# Mutating a minibinder against a thioredoxin-like protein

The target is a thioredoxin-like fold domain-containing protein from an Acidobacteriota bacterium.

Target sequence: MDAEVYPQQYVANFISEHFVPVKIHIKERPQDFGRFKAEWTPTLILAEPDGTERHRLVGYLPAEDFLAQIELGLAKAAFGRLQFEQARAAFQAVADKYLQTDAAPEAVYWAAVSGYKATSNPEFLKKGGSLLRDKWPNGEWAKKSSVWVS

Starting binder sequence: SSEEENRKEAVKIMDKGFTQIMREHGLKATAKMSMEEDGSLMVLIKPEEPFNEEQKEILNDLLNVLTEVARDIFS

Folding the sequences together gives this model.
């Protein structure tokens, strides 16, 4: 991705000696027709003044979901490098640490795929699919893995 | 307000959680996050010592993931 480290923006002697400043541009080009605001969650709420979107964003975006998505992304990076045992273990850790998040069923799915790719043992797929069917039977990832168990 | 208190608590959880993620992946550092007025996410990372080349590669992965997640959640 195109996250950039901007040392020049933080070239004051104190900051440049002690910190790595990273600025992530959330808006895409040509983004600015919507006049998006700077504050994190409350800014999104203010950009939707009738309150309906505020309830959905604030009430359904806990910090744990954010952290879970970061760890899930790191596991996907290992998978993309074909480091399948490392990816399997990382996905399993996401599923274990963040069980109550939307990342958990996805991590179970990719842990199963990673285990299969690492070992050629289809039992990883069968066990993962069974767990998804049992814990998240109505979810996207149970649907995607249904052929593994039927 | 209670909304501001919830926001401050969420930022604390994210700072601590992201710091722990860095440490679990071999980056001995702390992090602080804030939203800028232009809609950018600012992350200040304070290493305990300069990162070596392996740690810089891990950091690059982490920053790429953080960018994707932040855009996915907050766009």
């Amino acid at each position: 991705m195109d996250a950039e480290v901007y040392p020049q923006q933080y070239v004051a002697n104190f900051i440049s000696e002690h910190f790595v400043p990273v600025k992530i541009h959330i808006k895409e080009r040509p983004q600015d027709f919507g006049r998006f605001k700077a504050e994190w969650t409350p800014t999104l709420i203010l950009a939707e003044p009738d309150g309906t979107e505020r309830h959905r964003l604030v009430g359904y975006l806990p910090a744990e979901d954010f952290l879970a998505q970061i760890e899930l992304g790191l596991a996907k990076a290992a998978f993309g490098r074909l480091q399948f045992e490392q990816a399997r273990a990382a996905f399993q850790a996401v599923a274990d640490k963040y069980l109550q998040t939307d990342a958990a069923p996805e991590a179970v799915y990719w842990a199963a795929v990673s285990g299969y790719k690492a070992t050629s043992n289809p039992e990883f797929l069968k066990k993962g699919g069974s767990l998804l069917r049992d814990k998240w039977p109505n979810g996207e990832w149970a649907k995607k893995s249904s052929v593994w168990v039927s | 307000s209670s909304e501001e208190e919830n926001r401050k608590e969420a930022v604390k959880i994210m700072d601590k959680g992201f710091t722990q993620i860095m440490r679990e992946h071999g980056l001995k550092a702390t992090a602080k996050m804030s939203m800028e007025e232009d809609g950018s996410l600012m992350v200040l990372i304070k290493p305990e010592e300069p990162f070596n080349e392996e740690q810089k590669e891990i950091l690059n992965d982490l920053l790429n993931v953080l960018t994707e997640v932040a855009r996915d959640i907050f766009s």

All structures here are computer models of the binder with its target, so every outcome is a prediction rather than a measurement.

## R7E and V69I

Problem: Binder Arg7, in the first helix, makes no consistent target contact, while Val69, in the second, lies against target Phe66, Gln69 and Ile70. What do R7E and V69I do together?

Solution: The variant is predicted to bind more tightly and becomes the running best. The binder repositions, with Glu7 grazing target Val58 and Ile69 keeping valine's partners. The larger isoleucine may fill this mostly hydrophobic patch better, but neither mutation can be credited alone.

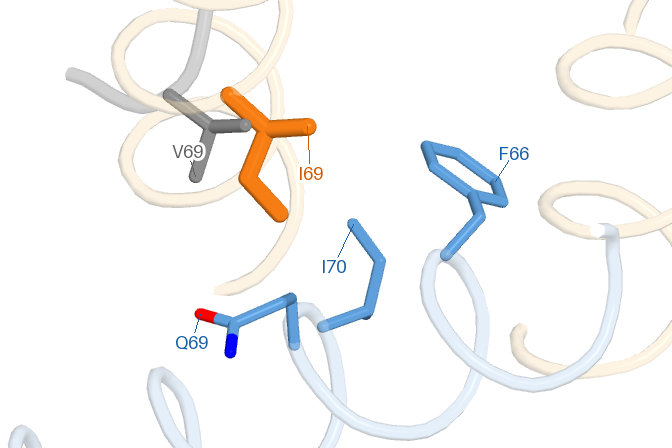
V69I beside target Phe66, Gln69 and Ile70, with the old side chain gray, the new one orange and target residues blue. These views use one predicted model apiece and draw its polar contacts as dashes; the description keeps to bonds found in a majority of the models.

## L62I

Problem: Leu62, in the binder's second helix, rests against target Leu74. Does its isomer, introduced by L62I, change anything?

Solution: This variant scores below the running best. Ile62 still reaches Leu74, but the binder moves, and among other changes its Leu41 loses target Ile24. Branching nearer the backbone may suit this helical position less well.

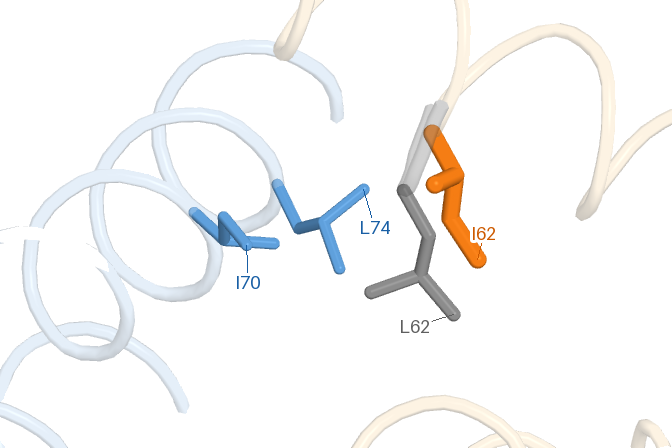
L62I with target Ile70 and Leu74.

## D72V

Problem: Binder Asp72, late in the second helix, has no regular target partner. What follows when D72V trades its charge for a hydrophobic group?

Solution: The score is essentially unchanged, and Asp72 stays. Val72 only brushes target Pro42, probably burying too little surface to matter.

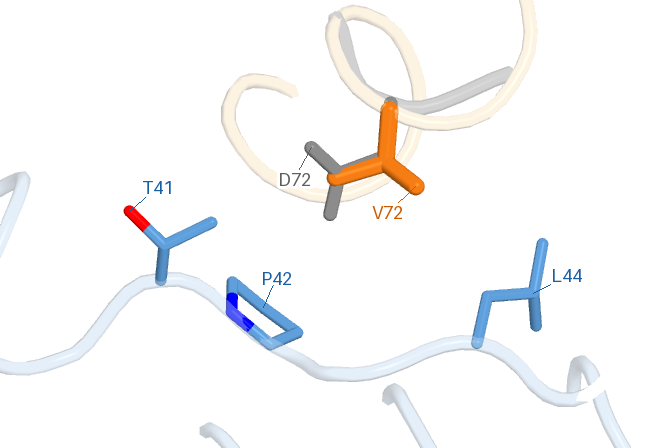
D72V near target Thr41, Pro42 and Leu44.

## L41V

Problem: Leu41, on the binder's second strand, meets target Ile24 through both its side chain and a backbone hydrogen bond. How does the shorter side chain of L41V fare?

Solution: The mutation is computed to be unfavorable. The binder shifts, the backbone bond disappears, and Val41 merely skims target Ile24, Pro42 and Leu44. Leucine's hydrophobic reach may help hold the strands together.

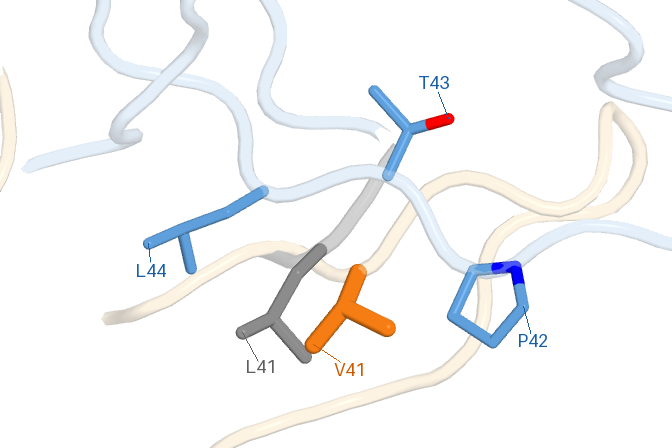
L41V near target Pro42, Thr43 and Leu44.

## G17Y and L62F

Problem: Binder Gly17, in the first helix, only grazes target Phe66 and Leu67, and binder Leu62 contacts target Leu74. What happens when G17Y and L62F put rings at both positions?

Solution: The variant is expected to be a weaker binder than the running best. Tyr17 meets target Leu67, and Phe62 reaches Ile70 and Leu74. However, the binder moves, and its Ile13, Gln20 and Ile21 lose target Ala63, Leu67 and Ile70, respectively. The added bulk may displace the first helix, though the two mutations' effects cannot be separated.

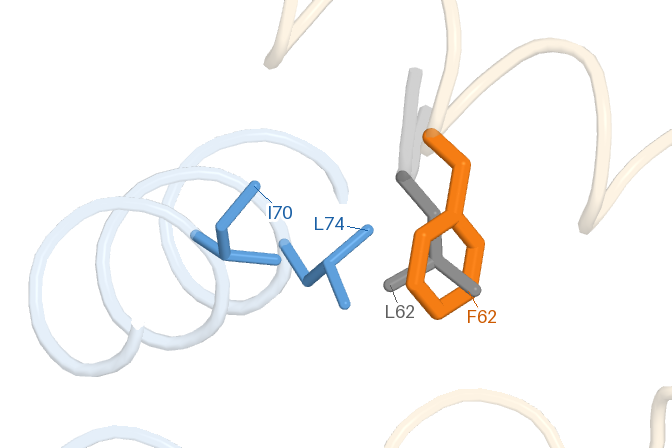
L62F with target Ile70 and Leu74.

## H25N and T67I

Problem: His25, in the binder's first helix, hydrogen-bonds to target Glu71 and lies against Glu71 and Leu74. Thr67, in its second helix, touches target Ile24. How do H25N and T67I compare?

Solution: The pair is inferior to the running best by the score. In a rearranged complex, Asn25 loses the hydrogen bond and scarcely reaches Leu74, while Ile67 meets target Leu44 instead of Ile24. Losing histidine's contacts is a plausible cost, but either mutation could be responsible.

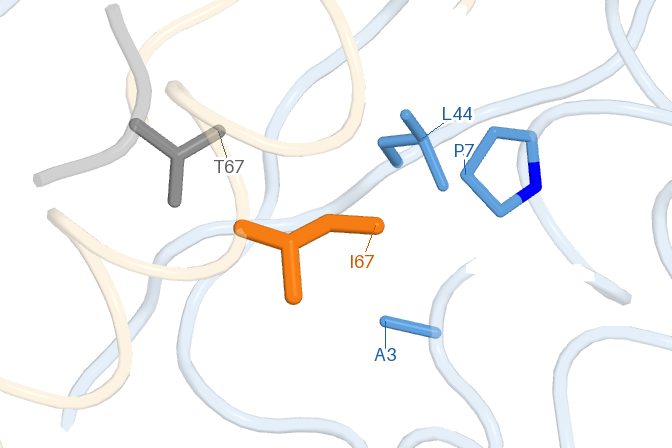
T67I near target Ala3, Pro7 and Leu44.

## V65Y

Problem: Val65, in the binder's second helix, sits against Ile70 and Gly73 of a target helix. What does the larger side chain of V65Y bring?

Solution: The variant is predicted to bind far more weakly, and Val65 stays. The model gives no reliable placement of the binder, so new contacts cannot be read. Glycine lets a neighboring helix approach closely, and that probably leaves too little room for tyrosine.

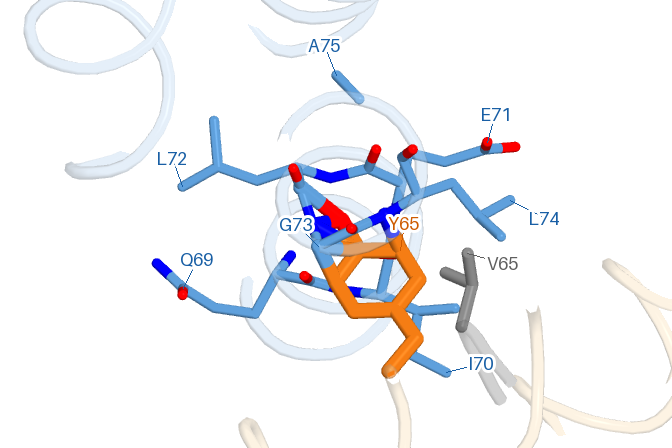
V65Y with the target stretch from Gln69 to Ala75, including Gly73.

## P47K

Problem: Pro47, at the end of the binder's second strand, lightly touches target His18, Phe19 and Val20. What is the effect of P47K?

Solution: The mutation is computed to be favorable, and this variant becomes the running best. Lys47 forms a backbone-to-backbone hydrogen bond with target His18, bonds to the backbone of Ser16, and lies against His18 and Val20. Binder Ile45 also gains side-chain contact with Val20. Lysine has the backbone NH that proline lacks, which likely lets the strand pairing extend. No salt bridge appears.

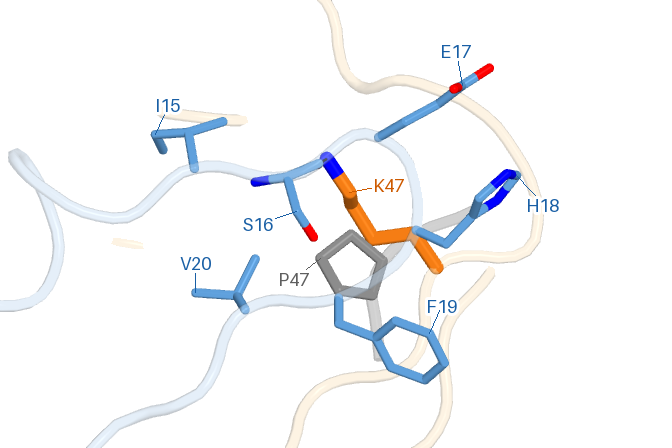
P47K beside target Ser16, His18, Phe19 and Val20.

## K46E

Problem: On the same binder strand, Lys46 leans on target Phe19. Does the charge reversal K46E matter?

Solution: The variant scores level with the running best and is not kept. Glu46 still leans on Phe19, suggesting that the contact depends on the side chain's hydrocarbon stem more than its charge.

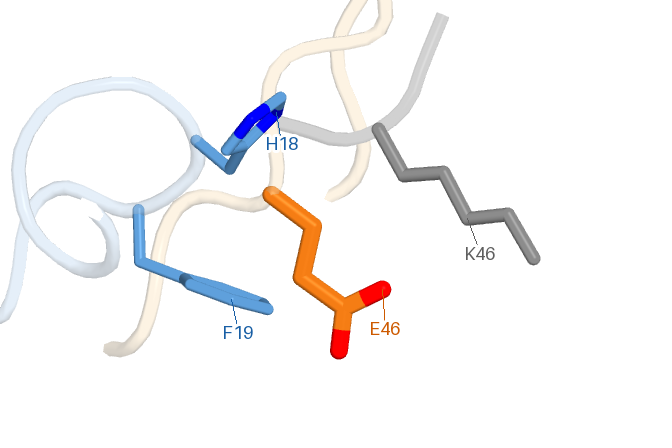
K46E with target His18 and Phe19.

## S40N

Problem: Ser40, near the start of that strand, touches target Lys23 and hydrogen-bonds to target His25. What does S40N change?

Solution: Predicted binding is about the same, so Ser40 remains. Asn40 keeps the Lys23 contact and bonds to the backbone of target Ile26 instead. One hydrogen bond apparently substitutes for another.

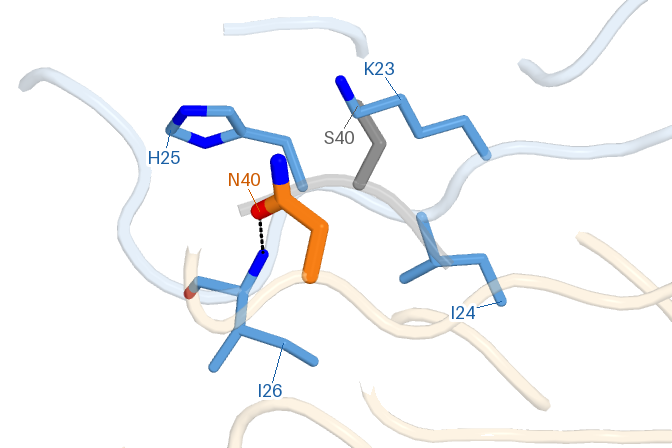
S40N beside target Lys23, His25 and Ile26.

## I73R

Problem: Ile73, near the end of the binder's second helix, contacts Leu61 in a target loop. How does the long, charged side chain of I73R do here?

Solution: It scores below the running best. Arg73 finds no lasting partner, and binder Met14 also loses target Leu61. A flexible, charged group is probably a poor match for this hydrophobic spot.

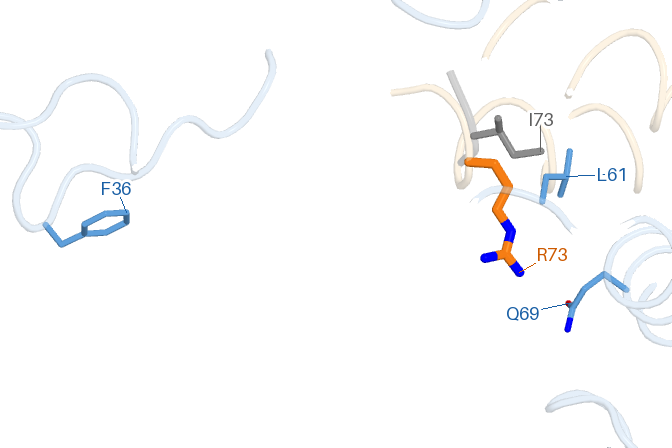
I73R near target Phe36, Leu61 and Gln69.

## E3N

Problem: Glu3, at the start of the binder's first helix, has no persistent contact with the target. Does removing its charge with E3N have an effect?

Solution: The mutation is computed to be neutral and is not carried forward. Asn3 makes no regular contact either, as expected for a position outside the interface.

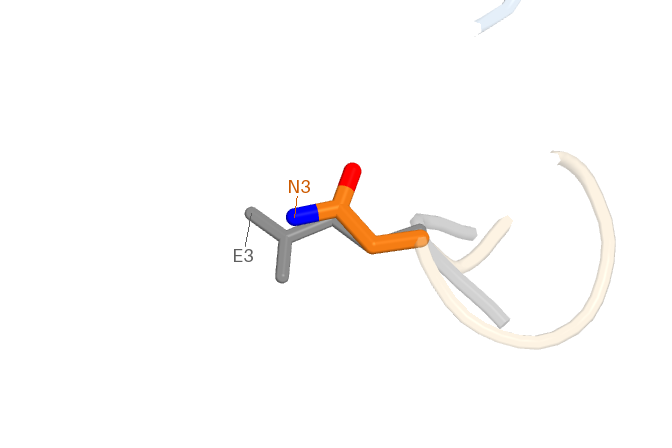
E3N, with no target residue close enough to be drawn.

## L41Q

Problem: Binder Leu41 still holds target Ile24 by backbone and side chain. What happens with L41Q, which is similar in size but polar?

Solution: The variant is expected to be a much weaker binder than the running best. Gln41 keeps the backbone bond but loses the side-chain contact. The binder shifts, and its Ile13 and Met14 leave target Leu61. Taken with L41V, this suggests that position 41 needs both sufficient length and hydrophobic character.

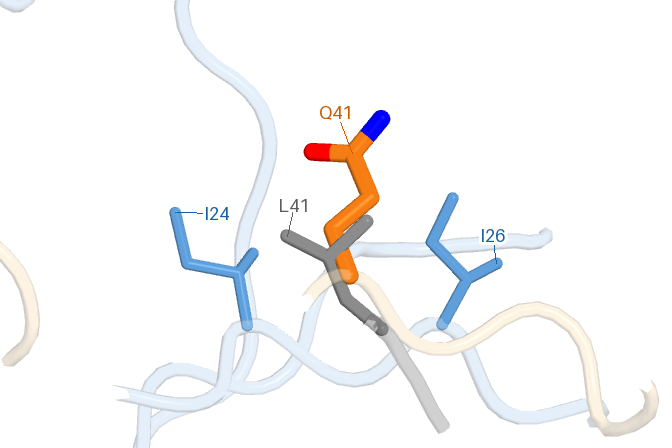
L41Q with target Ile24 and Ile26.

## I21V

Problem: Ile21, in the binder's first helix, spans target Leu67, Ile70 and Glu71. What comes of trimming it with I21V?

Solution: The two designs are about equal by the score, and Ile21 stays. Val21 retains only Ile70, and binder Leu66 loses its own contact with that target residue. The contacts do not explain why these losses cost so little.

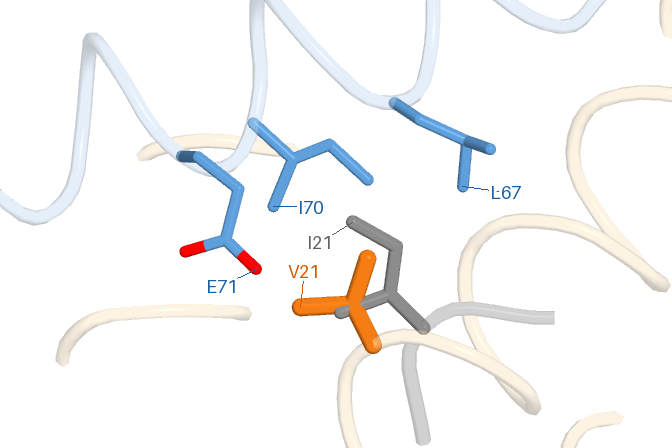
I21V beside target Leu67, Ile70 and Glu71.

## I73V

Problem: Binder Ile73 rests against target Leu61. What comes of trimming it with I73V?

Solution: This variant is superior by the score and becomes the running best. Val73 keeps Leu61, adds contact with target Gly59 and forms a backbone-to-backbone hydrogen bond with it. Binder Phe18 gains target Phe66 and Ile70, although binder Leu66 loses Ile70. Valine likely lets the helix end approach the loop while supplying the hydrophobic surface that arginine does not.

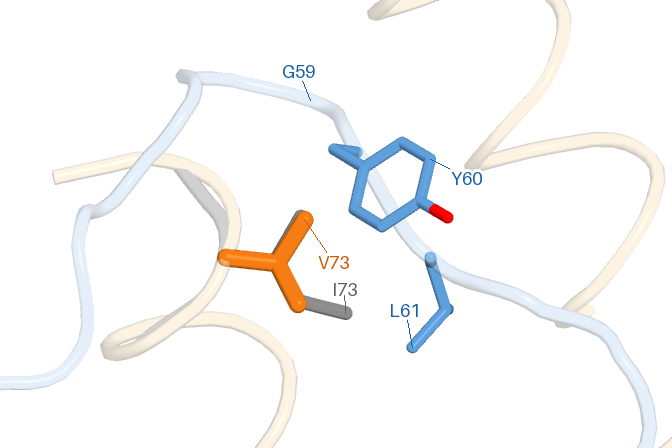
I73V beside target Gly59, Tyr60 and Leu61.

## E68Q

Problem: Glu68, in the binder's second helix, makes only glancing contact with target Pro42. What happens when E68Q neutralizes it?

Solution: Predicted binding hardly changes, and Glu68 is retained. Gln68 meets target Phe36, but neither that contact nor the lost charge appears to count for much.

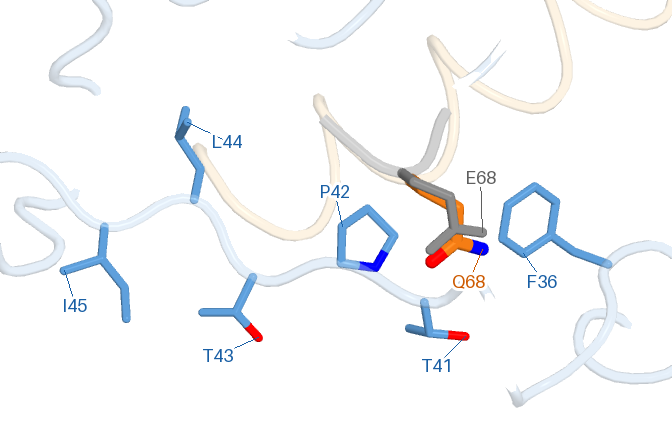
E68Q near target Phe36, Thr41, Pro42 and Leu44.

## The resulting design

The best design overall carries R7E, V69I, P47K and I73V. It scores far above the starting binder, and its interface is modelled with confidence.

Final binder sequence: SSEEENEKEAVKIMDKGFTQIMREHGLKATAKMSMEEDGSLMVLIKKEEPFNEEQKEILNDLLNVLTEIARDVFS

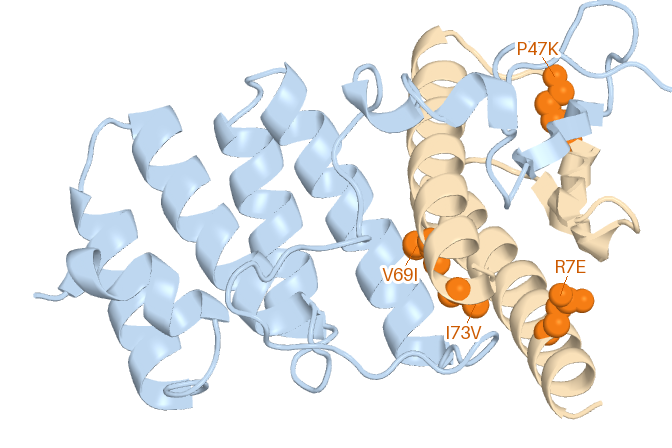
The whole final complex, with the target pale blue, the binder pale orange and the side chains that differ from the start as orange spheres.

## What this target wants from a binder

The predictions favor a binder strand paired with the target's backbone: binder Leu41, Val43, Ile45 and Lys47 bond to target Ile24, Val22, Val20 and His18, respectively. Position 41 does best with leucine's hydrophobic reach, and position 47 with lysine rather than proline, probably for its backbone NH.

They also favor closely fitted hydrophobic side chains on the binder's second helix: Leu62 against target Leu74, a small Val65 against Ile70 and Gly73, and a compact Val73 against Gly59 and Leu61. Binder Ile69 covers target Phe66 and Ile70, though it is tested only alongside R7E.

On the first helix, binder Ile13, Met14, Phe18 and Ile21 extend this hydrophobic face. Binder His25 hydrogen-bonds to target Glu71, and modelled salt bridges link the binder to target Lys23, Arg56, Arg81 and Lys97, but the individual value of these bonds is not established. Binder positions 3, 21, 40, 46, 68 and 72 tolerate the substitutions tried.

The predictions argue most strongly against a bulky ring at binder position 65 or a polar side chain at 41. They also disfavor valine at 41, isoleucine at 62, arginine at 73, and the pairs G17Y with L62F and H25N with T67I.